The target is chorismate lyase from a Gammaproteobacteria bacterium.

Target sequence: MKFNKLTSWMAETKSLEVQNKEILSWLNEPGSITSRIKSFSNFRLKLLRDGPGEVDTAEDDLIITNYEENNIREVVLYSDEEPLIYAKSIIPLETIRLGLGILGNLKENPLGDILFSNPEIKKKYMLFAKFESNKKIFYGRKGIYTVKGYPFSVCEIFLINDS

Starting minibinder: MSESELKEAFRKRAKVLVKVALNIAKEKGRSPEKILKDFVGKDPEDEEAFSGRNRLFYRILLEVLEEAEQ

Structure prediction before any mutation:
């Protein structure tokens, strides 16, 4: 999946002037996205990619900054038969080695379950942005986390069209 | 990649991160320098725990921040 970011990353959803209440509710979800989906539907994860990769230096994915070797994980989270979230994680290999090894061996288990079950994982920032794909408008967020001081990021784009 | 090319690449990356850090600093009332340190991760001043390339990037981040605050 390919998205064109239309705004800078913003620290608050009000800076994006989101009008759709459903989208706003997802952007501001304080808990596990996976748990929320399970509360009202059948959850399914489709693994698109999970392996070594480079962060494009020309793109805003460089929020996780100076690490040369990274694991790139891309998934789609479904509610029943509907794709609901595209998620992309950038996890430096040093974070896997020195922070938390399970981040490099998730397989088809949702990363969100790890984020809320391990007390050593600290959420430092949640940032928000507006995206375009195929002339449709979407909103997303990027969580910046540390584990034992080693960083990683999780970007979640909600596949709820707001055109 | 030459040292000059690496510094230029780091500088382009640093401009993006400094812009984000300044936006967060304005919205949250926090120090931009502390925000950038959080993005870098572990203590960039710990020479034993931090590669020379990471130290270079952090110095460039602070340089770009200073330029942006002038």
């Amino acid at each position: 999946m390919k998205f064109n970011k239309l705004t800078s990353w913003m620290a608050e959803t009000k800076s994006l002037e989101v009008q759709n209440k459903e989208i706003l509710s997802w952007l501001n979800e304080p808990g596990s996205i996976t748990s929320r989906i399970k509360s009202f539907s059948n959850f399914r994860l489709k693994l698109l990619r999970d392996g070594p990769g480079e962060v494009d230096t020309a793109e805003d994915d460089l929020i996780i900054t100076n690490y040369e070797e990274n694991n790139i994980r891309e998934v789609v989270l479904y509610s029943d038969e509907e794709p609901l979230i595209y998620a992309k994680s950038i996890i430096p290999l040093e974070t896997i080695r020195l922070g938390l090894g399970i981040l490099g061996n998730l397989k088809e288990n949702p990363l969100g379950d790890i984020l809320f079950s391990n007390p050593e994982i600290k959420k430092k920032y949640m940032l928000f942005a507006k995206f375009e794909s195929n002339k449709k408008i979407f909103y997303g967020r990027k969580g910046i986390y540390t584990v034992k001081g080693y960083p990683f990021s999780v970007c979640e784009i909600f596949l709820i069209n707001d055109s | 990649m030459s040292e000059s090319e690496l510094k230029e690449a780091f500088r382009k990356r640093a401009k993006v991160l400094v812009k984000v850090a300044l936006n967060i600093a304005k919205e949250k009332g926090r120090s931009p320098e502390k925000i950038l340190k959080d993005f870098v991760g572990k203590d960039p001043e710990d020479e034993e725990a931090f590669s020379g390339r990471n130290r270079l990037f952090y110095r460039i981040l602070l340089e770009v921040l200073e330029e942006a605050e002038q």

All structures and outcomes here are computed predictions, plausible but not confirmed by measurement.

## Variant 1: D38M

Asp38, in the binder's second helix, lay against target Lys124 and Tyr125, forming a salt bridge with the first and a hydrogen bond with the second. Replacing it with methionine was predicted to diminish binding, so the starting sequence remained the working design. The variant could not be placed reliably on the target. Methionine has no charge and is a poor hydrogen-bond partner, which probably cost it both polar links.

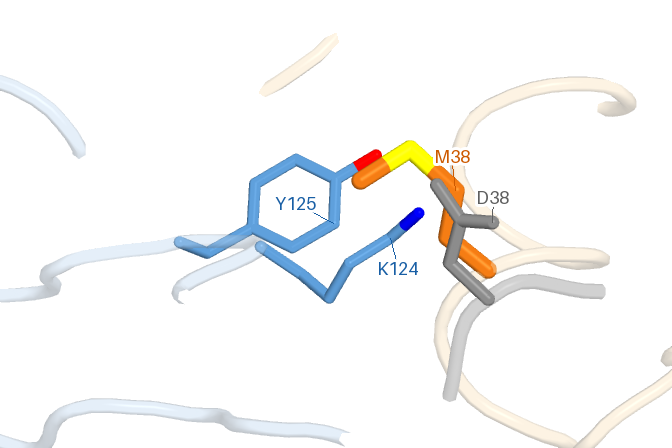
D38M laid onto the earlier design's pose near target Lys124 and Tyr125, with the old side chain gray, the new one orange and target residues blue. Each close-up shows one of several predicted models, with close polar atoms joined by dashes; only those that persist from model to model count as bonds in the text.

## Variant 2: E27H

Glu27, in the binder's first helix, rested on target Ala11 and hydrogen-bonded to its backbone and to Ser15. Histidine came out ahead in the prediction, and E27H entered the working design.

The ring lay against target Ala11 and Glu12. Elsewhere, binder Asn23 and Asn54 gained hydrogen bonds to the target, although binder Lys42 left target Tyr150 and binder Arg30 drew near the like-charged target Lys124. Removing a negative charge beside Glu12 may explain the gain.

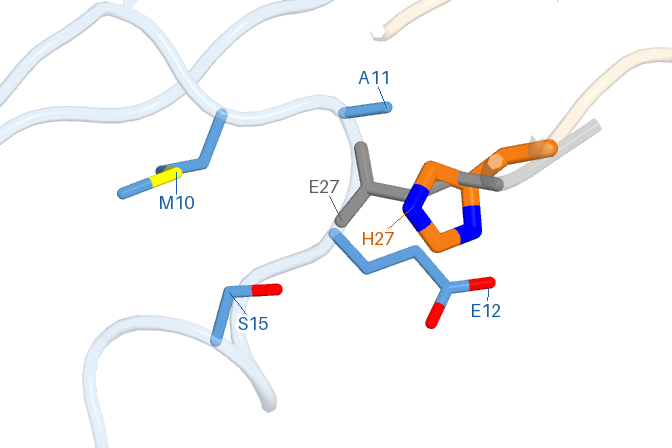
E27H with target Met10, Ala11, Glu12 and Ser15.

## Variant 3: I24T

Ile24, also in the binder's first helix, nestled against target Tyr125 and Leu127. Threonine here was expected to hurt and was not kept. It reached Tyr125 but not Leu127, and binder Asp38 lost its salt bridge while Asn23 lost its hydrogen bond. The smaller, more polar side chain probably covered this hydrophobic patch less well.

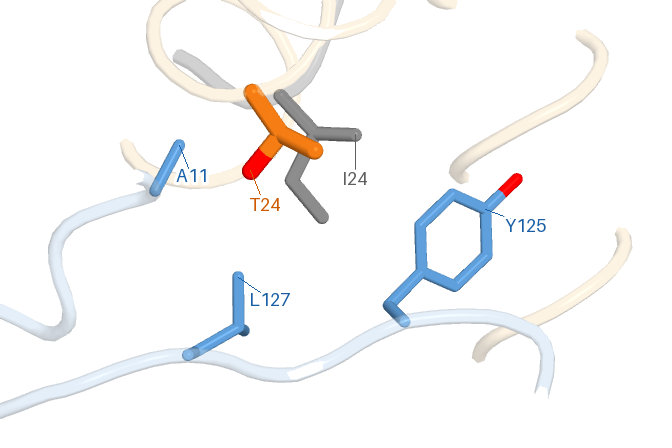
I24T with target Ala11, Tyr125 and Leu127.

## Variant 4: F10S

Earlier in the same helix, binder Phe10 leaned on target Tyr67. Serine left the prediction essentially unchanged, and the working design kept phenylalanine. Ser10 had no lasting contact, and binder Asn54 lost its hydrogen bond to target Glu68. That a whole ring could go at so little cost suggests that the Tyr67 contact contributed little.

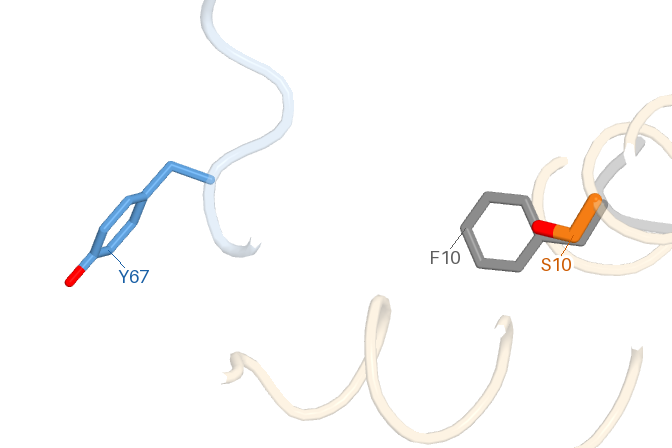
F10S beside target Tyr67.

## Variant 5: F39Y/N54Q

Binder Phe39, in the second helix, sat against target Leu62, Tyr125 and Ile144, while Asn54, in the third, hydrogen-bonded to target Glu68. The pair of changes was computed to be strongly unfavorable and was dropped.

No dependable bound arrangement emerged. A hydroxyl may be unwelcome in the largely nonpolar site around position 39, or the longer glutamine may have misplaced its amide. The two effects could not be separated.

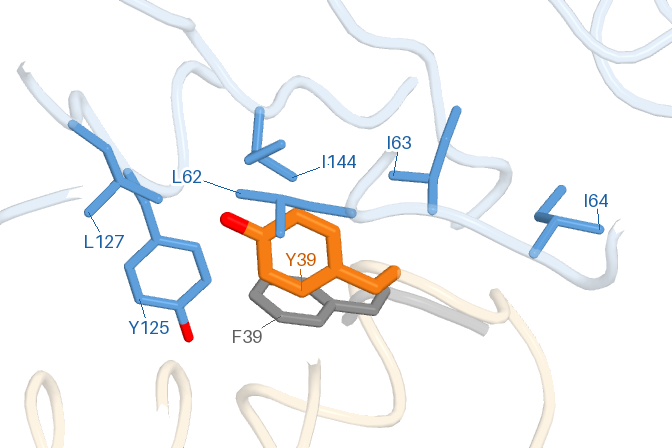
F39Y laid onto the earlier design's pose, among target Leu62, Ile63, Ile64, Tyr125, Leu127 and Ile144.

## Variant 6: V16S/G41L

Val16, in the binder's first helix, only brushed target Asp60, and Gly41, in the loop after the second helix, grazed target Gly149, Tyr150 and Pro151. This variant came out far behind in the prediction and was set aside.

Its position on the target was uncertain, and such faint original contacts do not explain the loss. Leucine might have strained a turn suited to glycine, or serine might have weakened the helix.

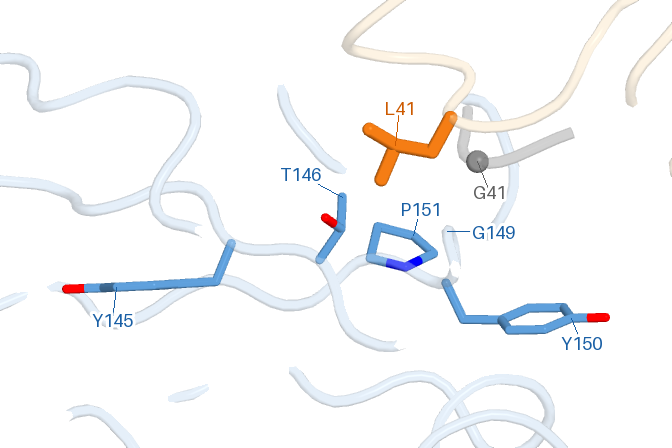
G41L near target Tyr145, Thr146, Gly149, Tyr150 and Pro151.

## Variant 7: I24Y/R53M

Binder Ile24 covered target Tyr125 and Leu127, whereas Arg53, in the third helix, made only glancing contact with target Tyr67. Together, the changes were predicted to diminish binding, and neither was retained. The model found no convincing placement. Tyrosine may be too bulky for a spot where threonine had seemed too small, though R53M could also be responsible.

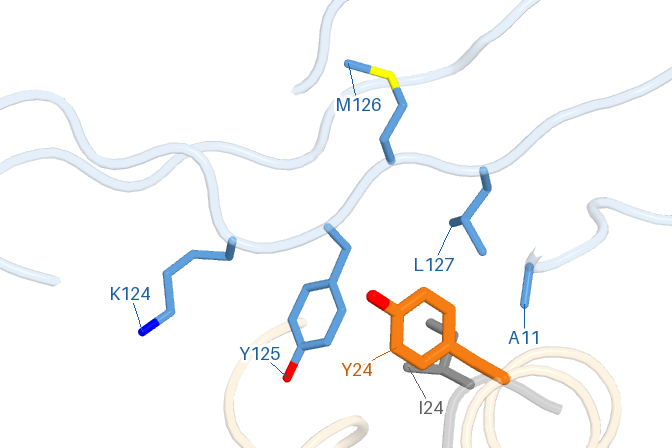
I24Y with target Ala11, Lys124, Tyr125, Met126 and Leu127.

## Variant 8: K19H/F39W

Lys19, in the binder's first helix, just reached target Ser8, and binder Phe39 occupied the site formed by target Leu62, Tyr125 and Ile144. The combination was expected to hurt badly, leaving the working design as it was. Again, no trustworthy complex was obtained. Crowding by tryptophan's larger ring system is a plausible cause, but it was not tested apart from K19H.

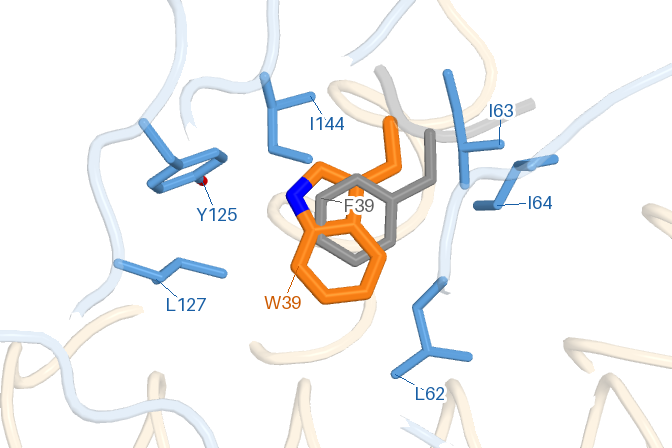
F39W among target Leu62, Ile63, Ile64, Tyr125, Leu127 and Ile144.

## Variant 9: R13K/K28Y

Both positions lie in the binder's first helix. Arg13 hydrogen-bonded to the backbone of target Asp61 and Ile63, while Lys28 had no persistent partner in the working design. The pair was predicted to boost binding greatly, and both changes were carried forward.

Lys13 gave up those bonds and only skimmed target Thr57 and Ile63. Tyr28, however, settled against target Tyr125 and hydrogen-bonded to the backbone of Met126. Nearby, binder His27 gained a hydrogen bond to target Glu12 and binder Ile24 reached target Ala11, although the Asn23 hydrogen bond and some Asp38 packing were lost. Tyrosine's combination of ring and hydroxyl is the more likely source of the gain, but neither change was tried alone.

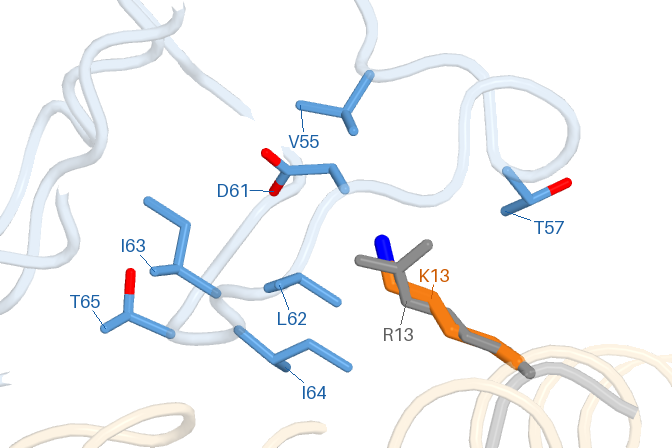
R13K near target Val55, Thr57 and the stretch from Asp61 to Thr65.

## Variant 10: K34Q/I35W/F57L

In the binder's second helix, Lys34 lightly touched target Tyr125 and Ile35 pressed against it. Phe57, in the third helix, had no regular target contact. The computed effect was highly unfavorable, so all three changes were discarded.

The variant had no well-defined binding position. With several binder side chains already gathered around Tyr125, there may have been no room for tryptophan, though the other changes could have contributed.

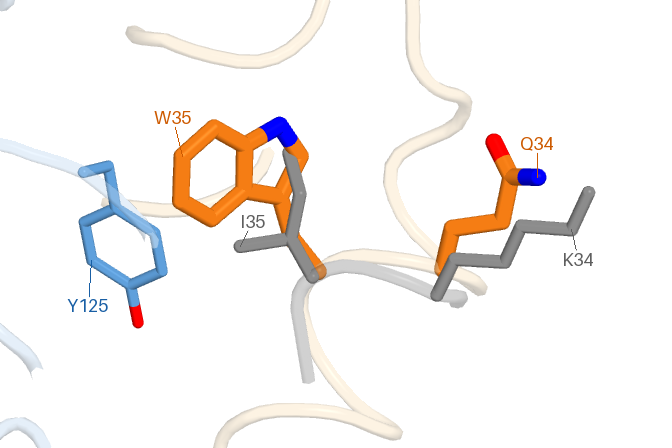
I35W and K34Q beside target Tyr125.

## Variant 11: R30V/I35V/K37E

Arg30, in the loop between the binder's first two helices, lay against target Tyr125 and hydrogen-bonded to it, but also sat near the positive target Lys124. Binder Ile35 touched Tyr125, and Lys37 had no stable contact. This set came out ahead in the prediction and joined the working design.

Val30 only grazed Tyr125, Val35 kept its contact, and Glu37 still had no partner. Binder Asp38 regained its packing against Lys124, and binder Phe50 met target Glu94, while Ile24 left target Ala11 and Phe39 left Tyr125. Less positive charge near Lys124 may have helped, although binder Lys34 now approached it and no single change can take the credit.

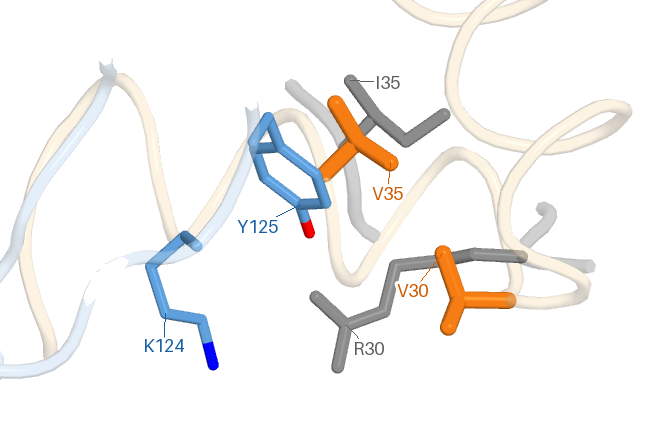
R30V and I35V with target Lys124 and Tyr125.

## Variant 12: D38P

Binder Asp38 still lay against the target, with its salt bridge to Lys124 and hydrogen bond to Tyr125. Proline was predicted to diminish binding sharply and was rejected. As with methionine, the model could not settle on a complex. Both replacements remove the carboxylate, and proline probably also distorted the second helix because it lacks a backbone amide hydrogen.

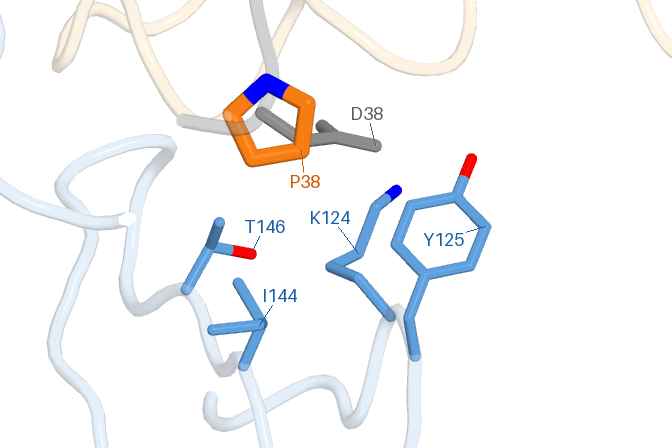
D38P near target Lys124, Tyr125, Ile144 and Thr146.

## Variant 13: L17R/V40I

Leu17, in the binder's first helix, contacted target Leu62, and Val40, in the second, contacted target Ile64. These changes were computed to be unfavorable and were not adopted.

Arg17 stayed against Leu62 and added a hydrogen bond to the backbone of target Asp61, but Ile40 merely brushed target Pro151. The binder shifted, and its Lys42 traded a backbone hydrogen bond to target Gly149 and packing on Gly149 and Tyr150 for a salt bridge with target Glu94. The new polar links apparently did not repay the loss of the original seating.

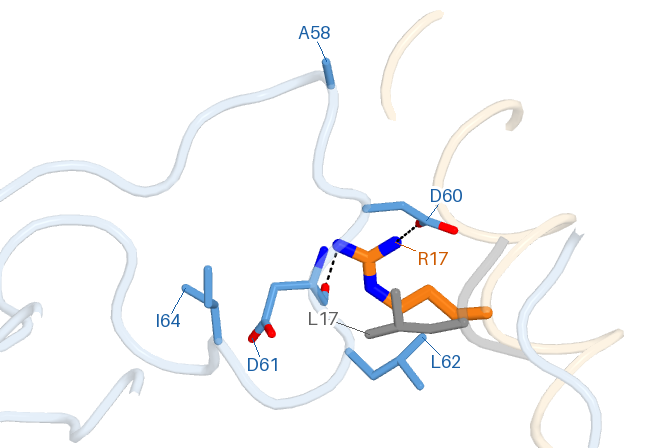
L17R with target Ala58, Asp60, Asp61, Leu62 and Ile64.

## Variant 14: F10Y/V20R/F50W

In the binder's first helix, Phe10 met target Tyr67 and Val20 met target Leu62. Phe50, in the loop before the third helix, rested on target Glu94 and Tyr150. The prediction put this variant far behind, and the working design stood.

Tyr10 touched and hydrogen-bonded to target Asn66. Arg20 formed a salt bridge with target Glu59 and lay along Ile63 and Leu127, while Trp50 only skimmed Glu94. Binder Leu17 and Phe39 also reached target Ile63. These gains do not account for the outcome, but placing a charge among hydrophobic residues and losing the Tyr150 contact may both have been costly.

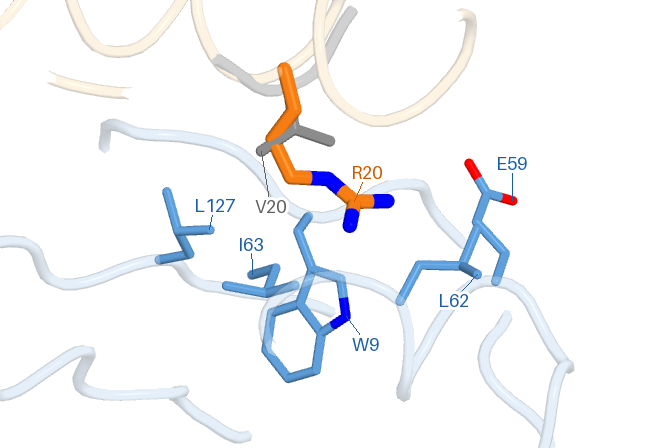
V20R with target Trp9, Glu59, Leu62, Ile63 and Leu127.

## Variant 15: N23S/F50A/F57Y

Binder Asn23, in the first helix, was in faint contact with target Ala11. Binder Phe50 lay on target Glu94 and Tyr150, and binder Phe57 now touched target Ile64. The three changes were expected to hurt and were left out.

Ser23 remained marginal, Ala50 lost hold of the target, and Tyr57 moved to target Asn66. Binder Asn54 also lost a hydrogen bond to Glu94. Giving up the ring contacts with Tyr150 and Ile64 may have outweighed new packing by binder Val20 and Phe39.

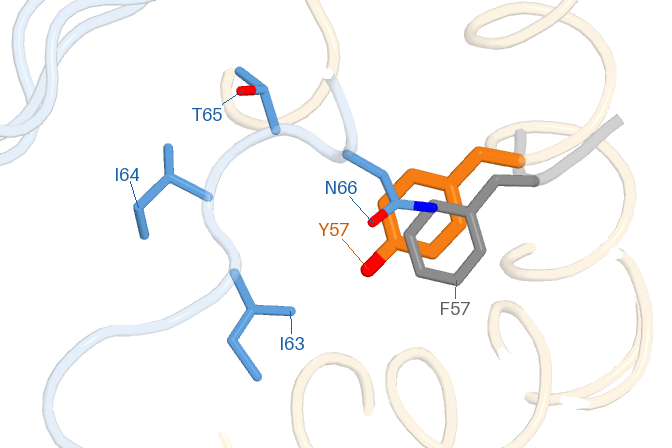
F57Y beside target Ile63, Ile64, Thr65 and Asn66.

## Variant 16: N54K

Binder Asn54 sat against target Thr65 and hydrogen-bonded to Glu94. Lysine came out behind in the prediction, so asparagine stayed. Lys54 formed a salt bridge with Glu94 but no longer lay against Thr65, and binder Phe50 slipped off target Tyr150. A compact amide may fit better than a long side chain, even one with a complementary charge.

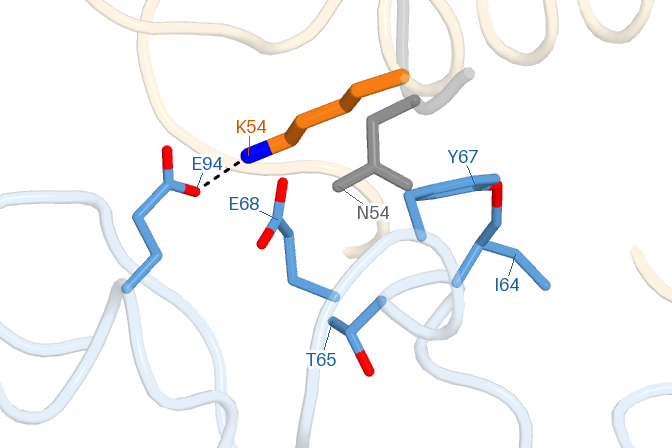
N54K with target Ile64, Thr65, Tyr67, Glu68 and Glu94.

## Variant 17: F39Y/A49W

Binder Phe39 contacted target Leu62 and Ile144 and shared a backbone hydrogen bond with Ile64. Ala49, in the loop before the binder's third helix, hydrogen-bonded through its backbone to target Arg97. The pair was predicted to diminish binding substantially and was not kept.

Tyr39 touched target Ile63 and Ile144, without the Leu62 contact or the backbone bond. Trp49 lost the Arg97 bond and lay on target Tyr150, which binder Phe50 vacated. Binder Val20 also left Leu62, and Asn54 lost its bond to Glu94. Either larger side chain could have unsettled the fit.

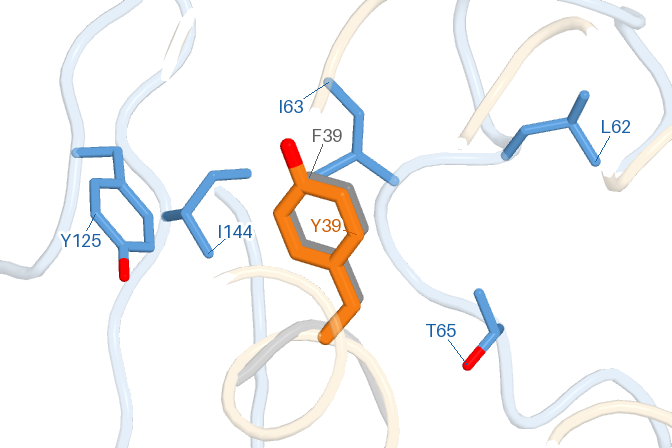
F39Y with target Leu62, Ile63, Thr65, Tyr125 and Ile144.

## The final design

The best design was variant 11, carrying R13K/E27H/K28Y/R30V/I35V/K37E. It came out far ahead of the start in the prediction, with a confidently modelled interface.

Final sequence: MSESELKEAFRKKAKVLVKVALNIAKHYGVSPEKVLEDFVGKDPEDEEAFSGRNRLFYRILLEVLEEAEQ

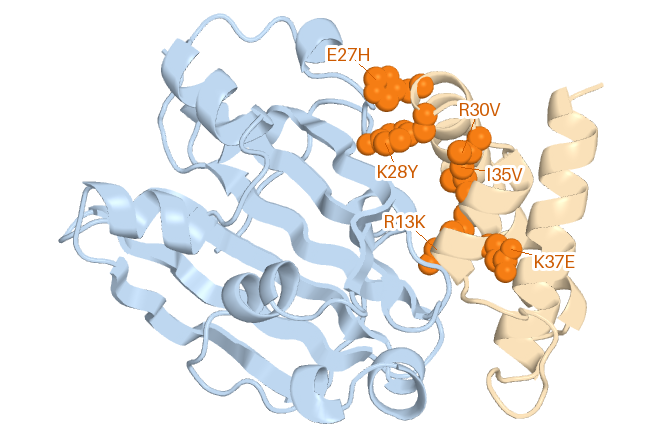
The final complex, with the target pale blue, the binder pale orange and side chains that differ from the start as orange spheres.

## What this target wants

The predictions favor a close fit around target Tyr125. On the binder, that means isoleucine at 24, reaching target Leu127 as well, a modest hydrophobic residue at 35, and aspartate at 38 to pair with target Lys124 and Tyr125. Tyrosine at 28, bonded to the target Met126 backbone, was part of the largest predicted gain. Next door, histidine suited position 27 better than glutamate, probably because it faces target Glu12.

The modelled interface also rests on binder Leu17, Val20 and Phe39 against target Leu62, and binder Val40, Phe57 and Leu61 against target Ile64. Binder Lys42 and Phe50 hold the target's Gly149–Tyr150 loop, and the compact Asn54 bonds to target Glu94. Phe10 appeared to matter little.

The predictions argue against replacing Asp38, shrinking Ile24 to threonine or putting lysine at 54. More tentatively, since these changes came with others, they disfavor larger aromatics at 24, 35 and 39, arginine at 17 or 20, and replacing Gly41 or Phe50. Variants that gained a salt bridge while giving up existing packing repeatedly came out behind.